The target was an HPt domain-containing protein from Planctomycetota: MEFNINPNHQQQPTNRLVSTYSGDPEIHDLVVEFVREMPHRVRLANEAFMRGDRLRLQFWAHQMHGGAGGYGFLEISKKAAILEKTISTNQPLENIFQALLVVTNLCERASAN

The starting binder was an antibody Fv: VH: EVQLVESGGGLVQPKGSLKLSCAASGFTFSIYTMNWVRQAPGKGLEWVARIENKPFDYVTYYADSVKDRFTISRDDSQSMLYLQMNNLKTEDTAMYYCVRQGKQYWGQGTSVTVSS VL: DIQMTQSPASLSASVGETVTITCRASGNIDNWLAWFQQKQGKSPQLLVYNANNLKDGVPSRFSGSGSGTQYSLKINSLQPEDFGSYYCQHKEMERTTFGGGTKLEIK

The predicted pose of the binder on its target:
């Protein structure tokens, strides 16, 4: 089954998603690095989905659940947990794809400031 | 002041084992991704291994040259980073640096010599 | 995997000269590149991150530039303390890659 996994990356989001730690001088540089990793992380997730690599996509979602939460992106963390559960409960590919799109859209909006 | 102090280096025979330690202080160790980087005598820098923080489930990554022989680990309660090195080869001879990710801080290094 | 090719391998220059060190990536690294200075007998120190941001406390005679696959470190008006080795570094999520290094020696 083939899906379009290009979730509007060229579209500028109207609402930036700012880390809850944007004002913390110790953590800020780590948040900046995490945000700069985001395009690469999105590409890896989309590639895993297109290959049907269920275990890698689940691992990706698990990492985003923990890591995004740890850097103050609670919405990303929550949606990644939903994606992780959607995969682990073996829901249809359409449901997995929609959950993935929600996460990757949020990832594209992430900002350190 | 951020400090990273490596220890545990020494002379070891090929196929031997050695465990390096890095004591961290002056920052919140548990939130930082940590790395080992090495430098053979007279040579350039070579990244060896990385370990993520707890939110990333302590996932580890290794350079191909050390994969399956070296194990990076950490103890956040003691602010310690470790490198277990097994099946050592002469090409593992190097100064080993503990490196904090982010605004990178480097230790002074600990020397490992693998020689018959 | 991204390869980093750094040039030149060695460079001789006089105090007061301007030098440029280059690093080429085998693919687009989107400014995710750092520069380090290593003085003899010391550990490396960060100079530049994200291709063109100076670390606090680094003299303004250092500057980083470039994009895509081509990056440079420029040192204006060399000082005696600038001699040593320089490395570029690219970080990915799963690995870190260093350039081969440039030894900057006094002429």
């Amino acid at each position: 089954m083939e899906f379009n996994i290009n979730p509007n990356h060229q579209q500028q989001p109207t609402n930036r998603l700012v880390s809850t730690y944007s004002g913390d001088p110790e953590i800020h540089d780590l948040v900046v690095e995490f945000v700069r990793e985001m395009p690469h992380r999105v590409r890896l997730a989309n590639e895993a989905f297109m290959r049907g690599d269920r275990l890698r996509l689940q691992f990706w979602a698990h990492q985003m659940h923990g890591g995004a939460g740890g850097y103050g992106f609670l919405e990303i963390s929550k949606k990644a947990a939903i994606l992780e559960k959607t995969i682990s409960t073996n829901q249809p590919l359409e449901n997995i794809f929609q959950a993935l799109l929600v996460v990757t859209n949020l990832c594209e909006r992430a900002s350190a400031n | 002041e951020v400090q990273l102090v490596e220890s545990g280096g020494g002379l070891v025979q090929p196929k031997g084992s050695l465990k390096l330690s890095c004591a961290a202080s002056g920052f919140t160790f548990s939130i930082y991704t940590m790395n080992w980087v090495r430098q053979a005598p007279g040579k350039g820098l070579e990244w060896v291994a990385r370990i993520e923080n707890k939110p990333f489930d302590y996932v580890t990554y290794y350079a191909d040259s050390v994969k399956d022989r070296f194990t990076i680990s950490r103890d956040d309660s003691q602010s310690m980073l470790y490198l277990q090195m097994n099946n050592l080869k002469t090409e593992d001879t190097a100064m080993y640096y503990c490196v904090r990710q982010g605004k990178q801080y480097w230790g002074q290094g600990t020397s490992v010599t693998v020689s018959s | 995997d991204i390869q980093m090719t750094q040039s030149p391998a060695s460079l001789s220059a006089s105090v007061g000269e301007t030098v440029t060190i280059t690093c080429r990536a085998s693919g687009n690294i989107d400014n995710w590149l750092a520069w380090f200075q290593q003085k003899q007998g010391k550990s490396p120190q960060l100079l530049v991150y994200n291709a063109n941001n100076l670390k606090d406390g680094v003299p303004s005679r250092f500057s980083g530039s470039g994009s895509g696959t081509q990056y440079s470190l420029k040192i204006n008006s060399l000082q005696p303390e600038d001699f040593g080795s320089y490395y570029c570094q690219h970080k990915e999520m799963e690995r870190t890659t260093f350039g081969g290094g440039t030894k900057l020696e006094i002429k």

The site was mostly helical. It offered an acidic stretch (Glu26, Asp29, Glu33, Glu37) interspersed with Leu30 and Arg36, and a patch where Gly66, Gly67 and Gly70 lay near aromatic side chains. Binder residues are marked VH or VL and numbered sequentially along each chain; unmarked residues belong to the target. All complexes were modeled, and the binding outcomes drawn from them were predictions, not measurements.

The first design combined VH Asp57Asn, VH Gln101Glu and VL Lys91Ser. The two VH residues had grazed His62 and Leu30/Glu33, respectively, while the lysine formed a salt bridge with Glu33. The result was a large predicted loss against the start. No reliable pose emerged; removing a positive charge and adding a negative one near Glu33 may have been responsible.

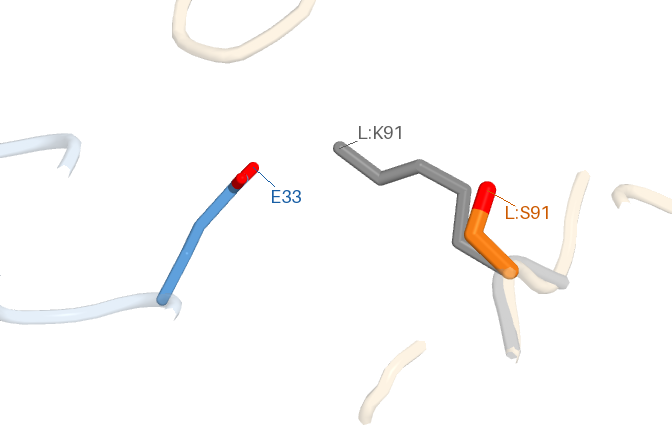
VL Lys91Ser near Glu33, overlaid on the earlier pose, with the old side chain gray, the new one orange and target residues blue. Each close-up shows one of several predicted models, with close polar atoms joined by dashes; the text goes by what most predictions agree on, which may be fewer bonds.

VH Phe56Asn, VH Val59Thr and VL Asn50Gln came next. VH Phe56 had nestled among Phe34, Arg41, Gln63, Gly67 and Tyr71, with VH Val59 against Phe59 and VL Asn50 against Arg36. Predicted binding fell sharply. The complex could not be modeled with confidence, perhaps because two hydrophobic contacts had turned polar.

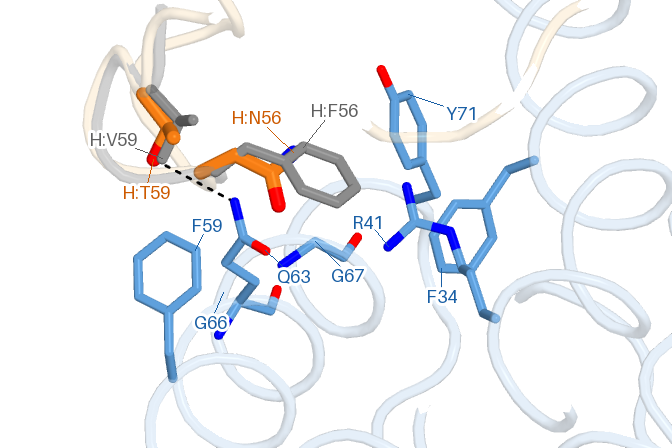
VH Phe56Asn and VH Val59Thr with Phe34, Arg41, Phe59, Gly67 and Tyr71.

VH Tyr32Arg replaced a CDR-H1 ring that rested on Leu30. This design was predicted to bind better and became the running best. Arginine kept the Leu30 contact while adding a salt bridge to Asp29 and a hydrogen bond to the Glu26 backbone. Its aliphatic stem and charged tip apparently suited a leucine flanked by acids.

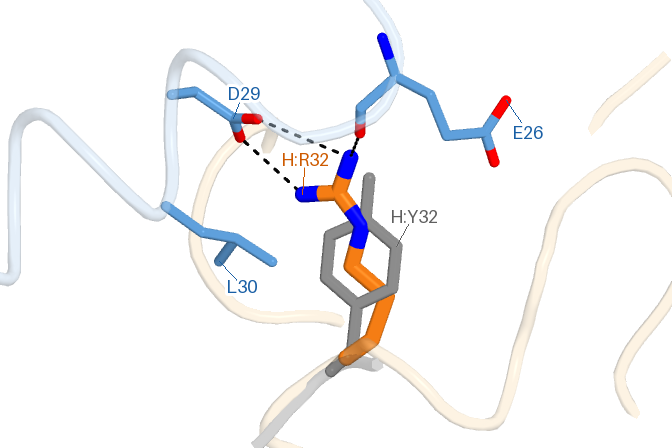
VH Tyr32Arg with Glu26, Asp29 and Leu30.

VH Arg32Ser, VH Phe56Leu and VL Lys91Ile together altered the partners of Asp29, the Tyr71 patch and Glu33. A large predicted loss followed. The binder sat differently, with the serine finding no stable partner, the leucine on His62, His65 and Gly66, and the isoleucine on Phe59. Too few anchors probably remained to hold the original pose.

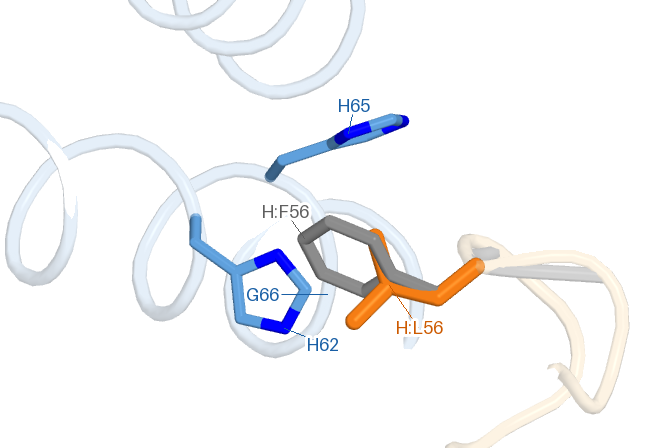
VH Phe56Leu with His62, His65 and Gly66, the old binder overlaid on the new pose.

VH Ile31Phe enlarged a side chain lying against Glu26, Ile27 and Leu30. Predicted binding was essentially unchanged, and the mutation was not kept. The ring retained the first two contacts but lost Leu30, and salt bridges gained elsewhere brought no net benefit.

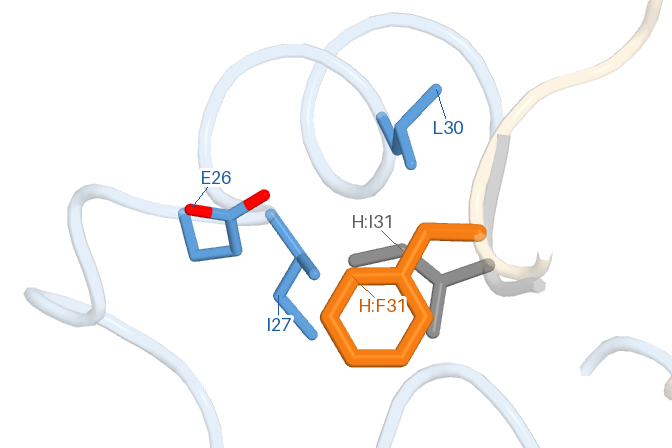
VH Ile31Phe with Glu26, Ile27 and Leu30.

VL Glu94His changed a CDR-L3 residue that only brushed His40 and Leu44. The prediction again held level, so the glutamate stayed. Histidine made no lasting contact, suggesting that this position contributed little at this stage.

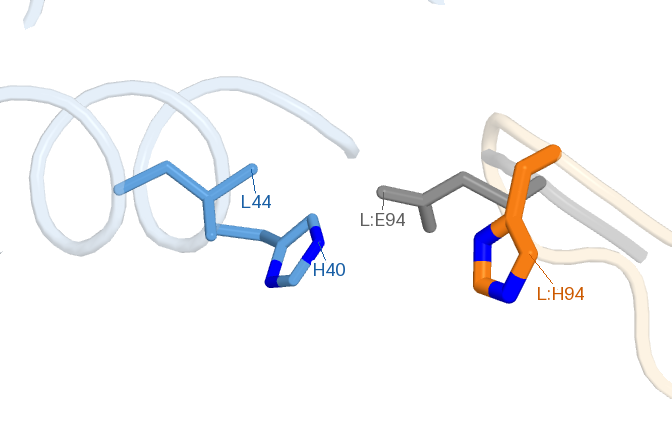
VL Glu94His with His40 and Leu44.

Another design joined VH Arg32Leu, VL Trp32Leu and VL Lys91Gln. The two basic residues had paired with Asp29 and Glu33, and the tryptophan had covered Arg36 and Glu37. It was predicted to bind worse. In a changed pose, VH Leu32 met Leu30 and Tyr71, VL Leu32 met Arg56, Phe59 and Trp60, and the glutamine scarcely reached the target. The new packing seemed a poor exchange for two salt bridges.

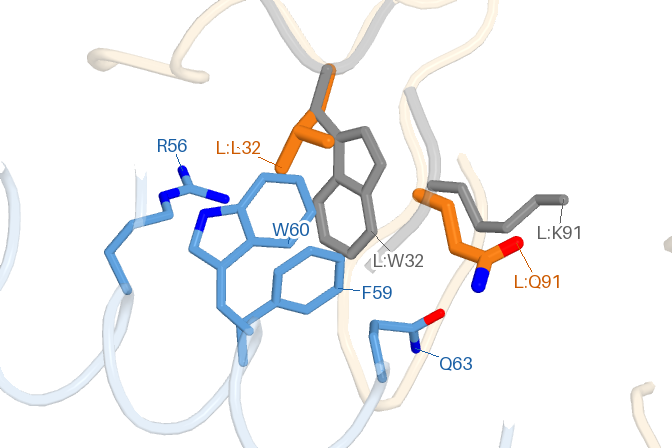
VL Trp32Leu and VL Lys91Gln with Arg56, Phe59, Trp60 and Gln63, the old binder overlaid on the new pose.

VH Ile31Phe returned alongside VH Pro55Gln and VL Asn50Ala. The proline had lain on Gly70, its backbone hydrogen-bonded to that of Gly67, and the asparagine had hydrogen-bonded to Arg36. The predicted loss was large. Glutamine preserved the proline's contacts, but phenylalanine touched only Glu26 and alanine let go of Arg36. Since VH Ile31Phe alone had been neutral, the other mutations or their combination were implicated, possibly through a looser CDR-H2.

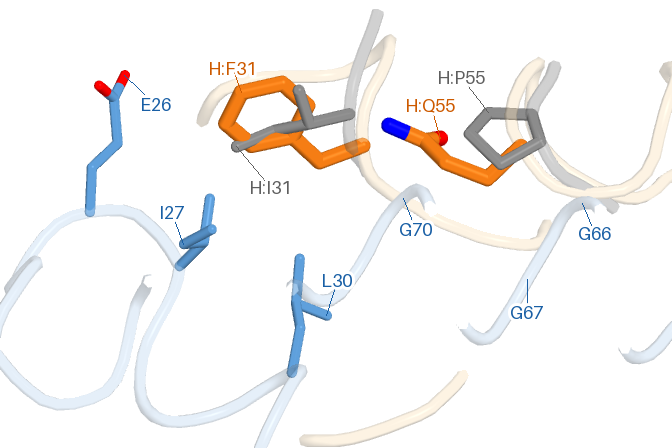
VH Ile31Phe and VH Pro55Gln with Glu26, Ile27, Leu30, Gly67 and Gly70.

VH Arg32Trp put an aromatic ring in place of the arginine that engaged Glu26, Asp29 and Leu30. Binding was predicted to be worse. Only the Leu30 contact survived, which suggested that arginine's advantage lay in its polar tip.

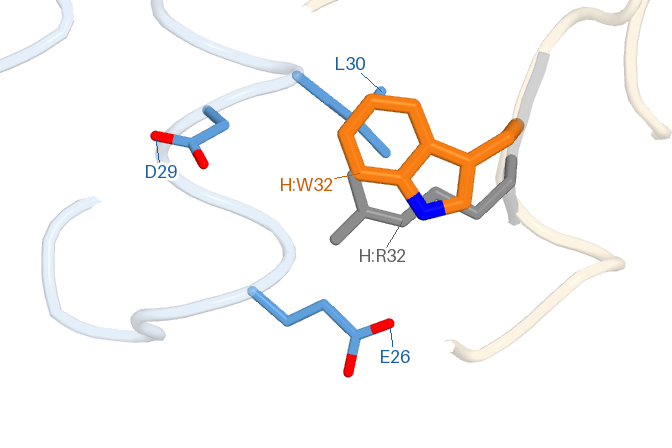
VH Arg32Trp with Glu26, Asp29 and Leu30.

VH Phe56Tyr, VH Gln101Asp and VH Gly102Asp changed the ring beside Tyr71 and two CDR-H3 residues that skimmed the acidic stretch. This brought a steep predicted loss. Tyrosine hydrogen-bonded to Arg41 but left Phe34, VH Asp101 only grazed Leu30, and VH Asp102 sat close to Asp29. The bonds from VH Pro55 to Gly67 and VL Lys91 to Glu33 disappeared. Repulsion between like charges was a plausible contributor.

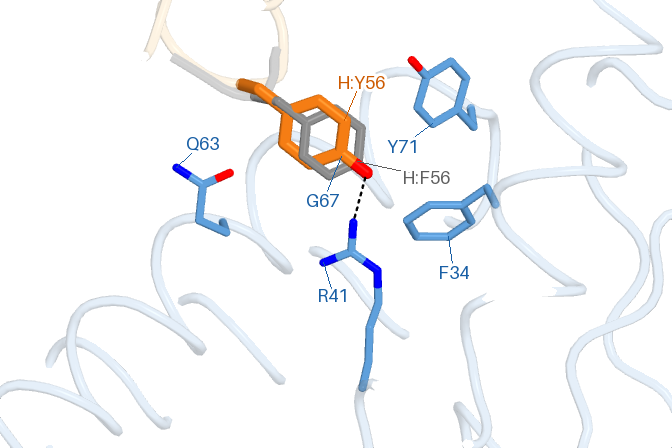
VH Phe56Tyr with Phe34, Arg41, Gln63, Gly67 and Tyr71.

VH Gly102Thr added a side chain where glycine had hardly touched Asp29, Leu30 and Glu33. A predicted gain made this the running best. Threonine packed against Asp29 and Leu30 and hydrogen-bonded to Glu33, apparently filling a gap without adding negative charge.

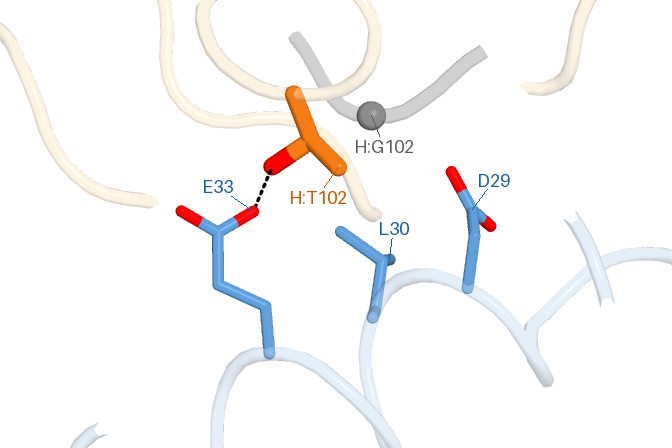
VH Gly102Thr with Asp29, Leu30 and Glu33.

VH Pro55Leu, VH Lys103Gly and VL Lys91Glu replaced the proline at Gly67 and Gly70 and the lysines facing Asp29 and Glu33. The design was predicted to bind far worse. Its pose was uncertain, though reversing the charge opposite Glu33 was one likely cause.

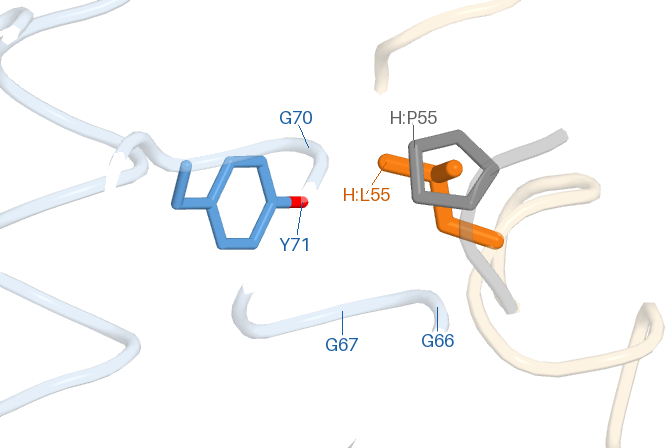
VH Pro55Leu with Gly66, Gly67, Gly70 and Tyr71.

Next came VH Ile31Leu, VH Thr102Ala and VL Asn31Tyr. The isoleucine had contacted Glu26 and Leu30, the threonine Asp29, Leu30 and Glu33, and the asparagine, faintly, Arg36. The outcome was a predicted loss. Leucine touched only Ile27, while alanine and tyrosine made glancing contacts. Giving up the threonine's packing and hydrogen bond probably mattered.

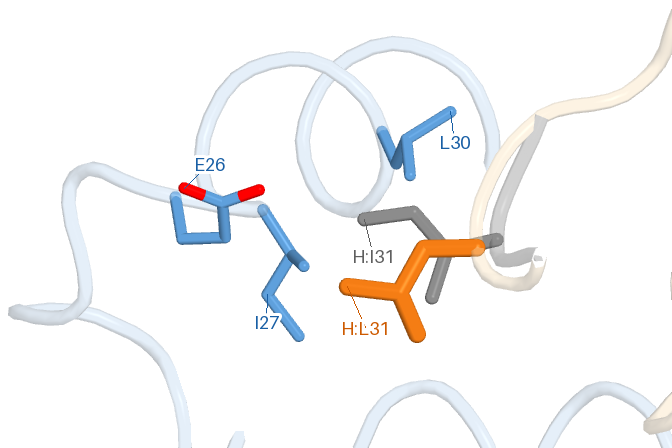
VH Ile31Leu with Glu26, Ile27 and Leu30.

VH Thr33Ile and VL Glu92Asp, both at positions without stable target contact, accompanied VL Lys91Arg at the Glu33 salt bridge. Predicted binding improved, and all three entered the running best. Arginine bridged both Glu33 and Glu37, while the other two still made no steady contact. Its broad guanidinium group was the likeliest explanation, although it was not tested alone.

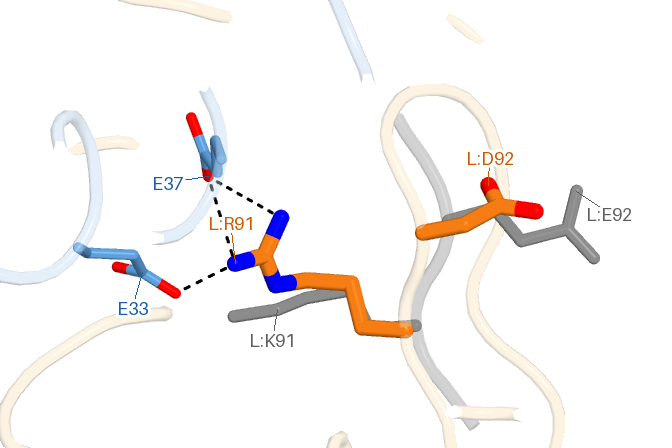
VL Lys91Arg and VL Glu92Asp with Glu33 and Glu37.

VH Thr28Val, VH Asp57Tyr and VL Asn50Trp followed. The threonine had hydrogen-bonded to Glu26, the aspartate had brushed His62, and the asparagine had packed against and hydrogen-bonded to Arg36. This design was predicted to bind better and became the running best. Valine packed on Glu26 and bonded to it through the backbone, and tryptophan spanned Glu33 and Arg36. Tyrosine lay against His62 and Gly66 and hydrogen-bonded to their backbones, plausibly exploiting the main chain that glycine leaves exposed.

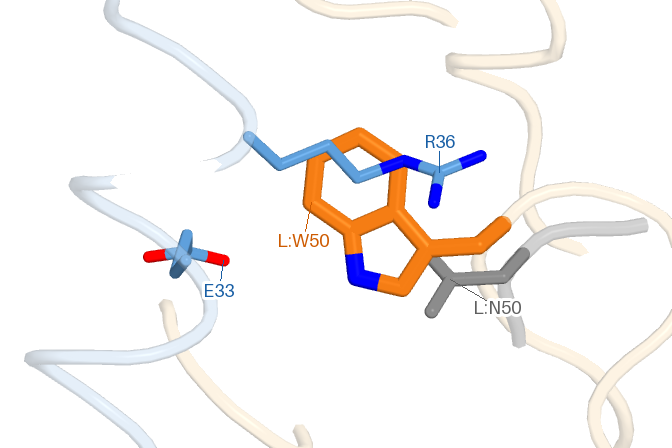
VL Asn50Trp with Glu33 and Arg36.

VH Val28Thr and VL Trp50Asn reversed two of those mutations, at Glu26 and Glu33/Arg36, while VL Trp32Phe shrank a ring touching Arg36, Glu37 and His40. Predicted binding barely moved, and the running best stood. The restored residues regained their hydrogen bonds, while phenylalanine kept the packing but lost a hydrogen bond to His40. VH Thr102 shifted its bond from Glu33 to Asp29. The result pointed to VH Tyr57 as the main source of the preceding gain, without isolating it.

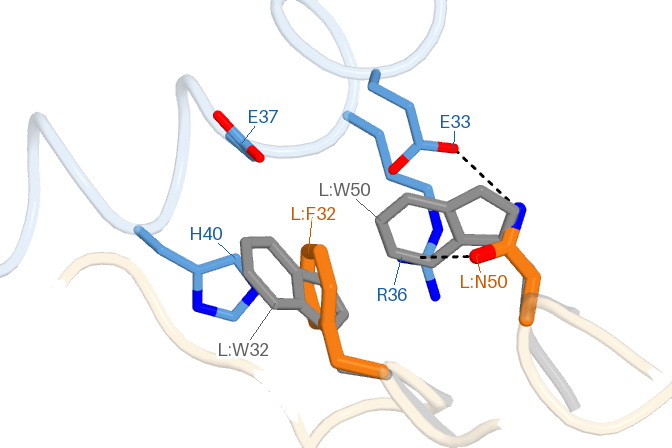
VL Trp32Phe and VL Trp50Asn with Glu33, Arg36, Glu37 and His40.

The best design overall carried VH Thr28Val, Tyr32Arg, Thr33Ile, Asp57Tyr and Gly102Thr with VL Asn50Trp, Lys91Arg and Glu92Asp. It had a confidently modeled interface and was predicted to bind far better than the start: VH: EVQLVESGGGLVQPKGSLKLSCAASGFVFSIRIMNWVRQAPGKGLEWVARIENKPFYYVTYYADSVKDRFTISRDDSQSMLYLQMNNLKTEDTAMYYCVRQTKQYWGQGTSVTVSS VL: DIQMTQSPASLSASVGETVTITCRASGNIDNWLAWFQQKQGKSPQLLVYWANNLKDGVPSRFSGSGSGTQYSLKINSLQPEDFGSYYCQHRDMERTTFGGGTKLEIK

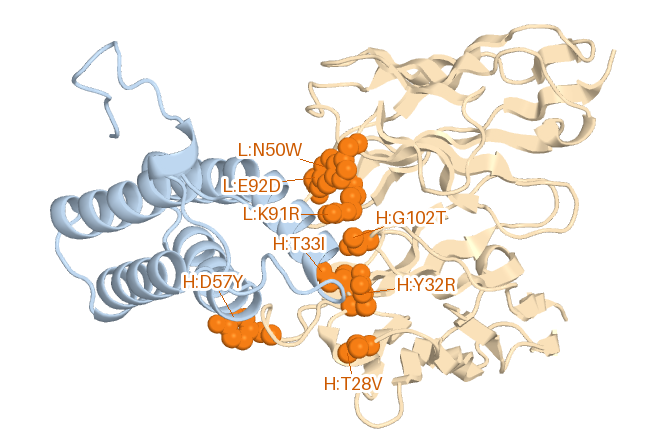
The final complex, with the target pale blue, the binder pale orange and side chains that differ from the start as orange spheres.

The predictions favored meeting this target's acidic stretch with arginine at VH 32 and VL 91, and with a small, neutral hydrogen-bonding side chain, threonine, at VH 102. The two VH choices were supported by single mutations. At the glycine-rich patch, the favored designs kept VH Pro55 and Phe56 and added Tyr57, though that evidence came from combined mutations. They also held an aromatic ring at VL 32 over Arg36 and Glu37, whereas VH 28, VH 31, VL 50 and VL 94 tolerated some variation. The predictions argued against placing acids opposite Asp29 or Glu33, removing the positive charges paired with them, or trading the VH 56 ring for a smaller side chain.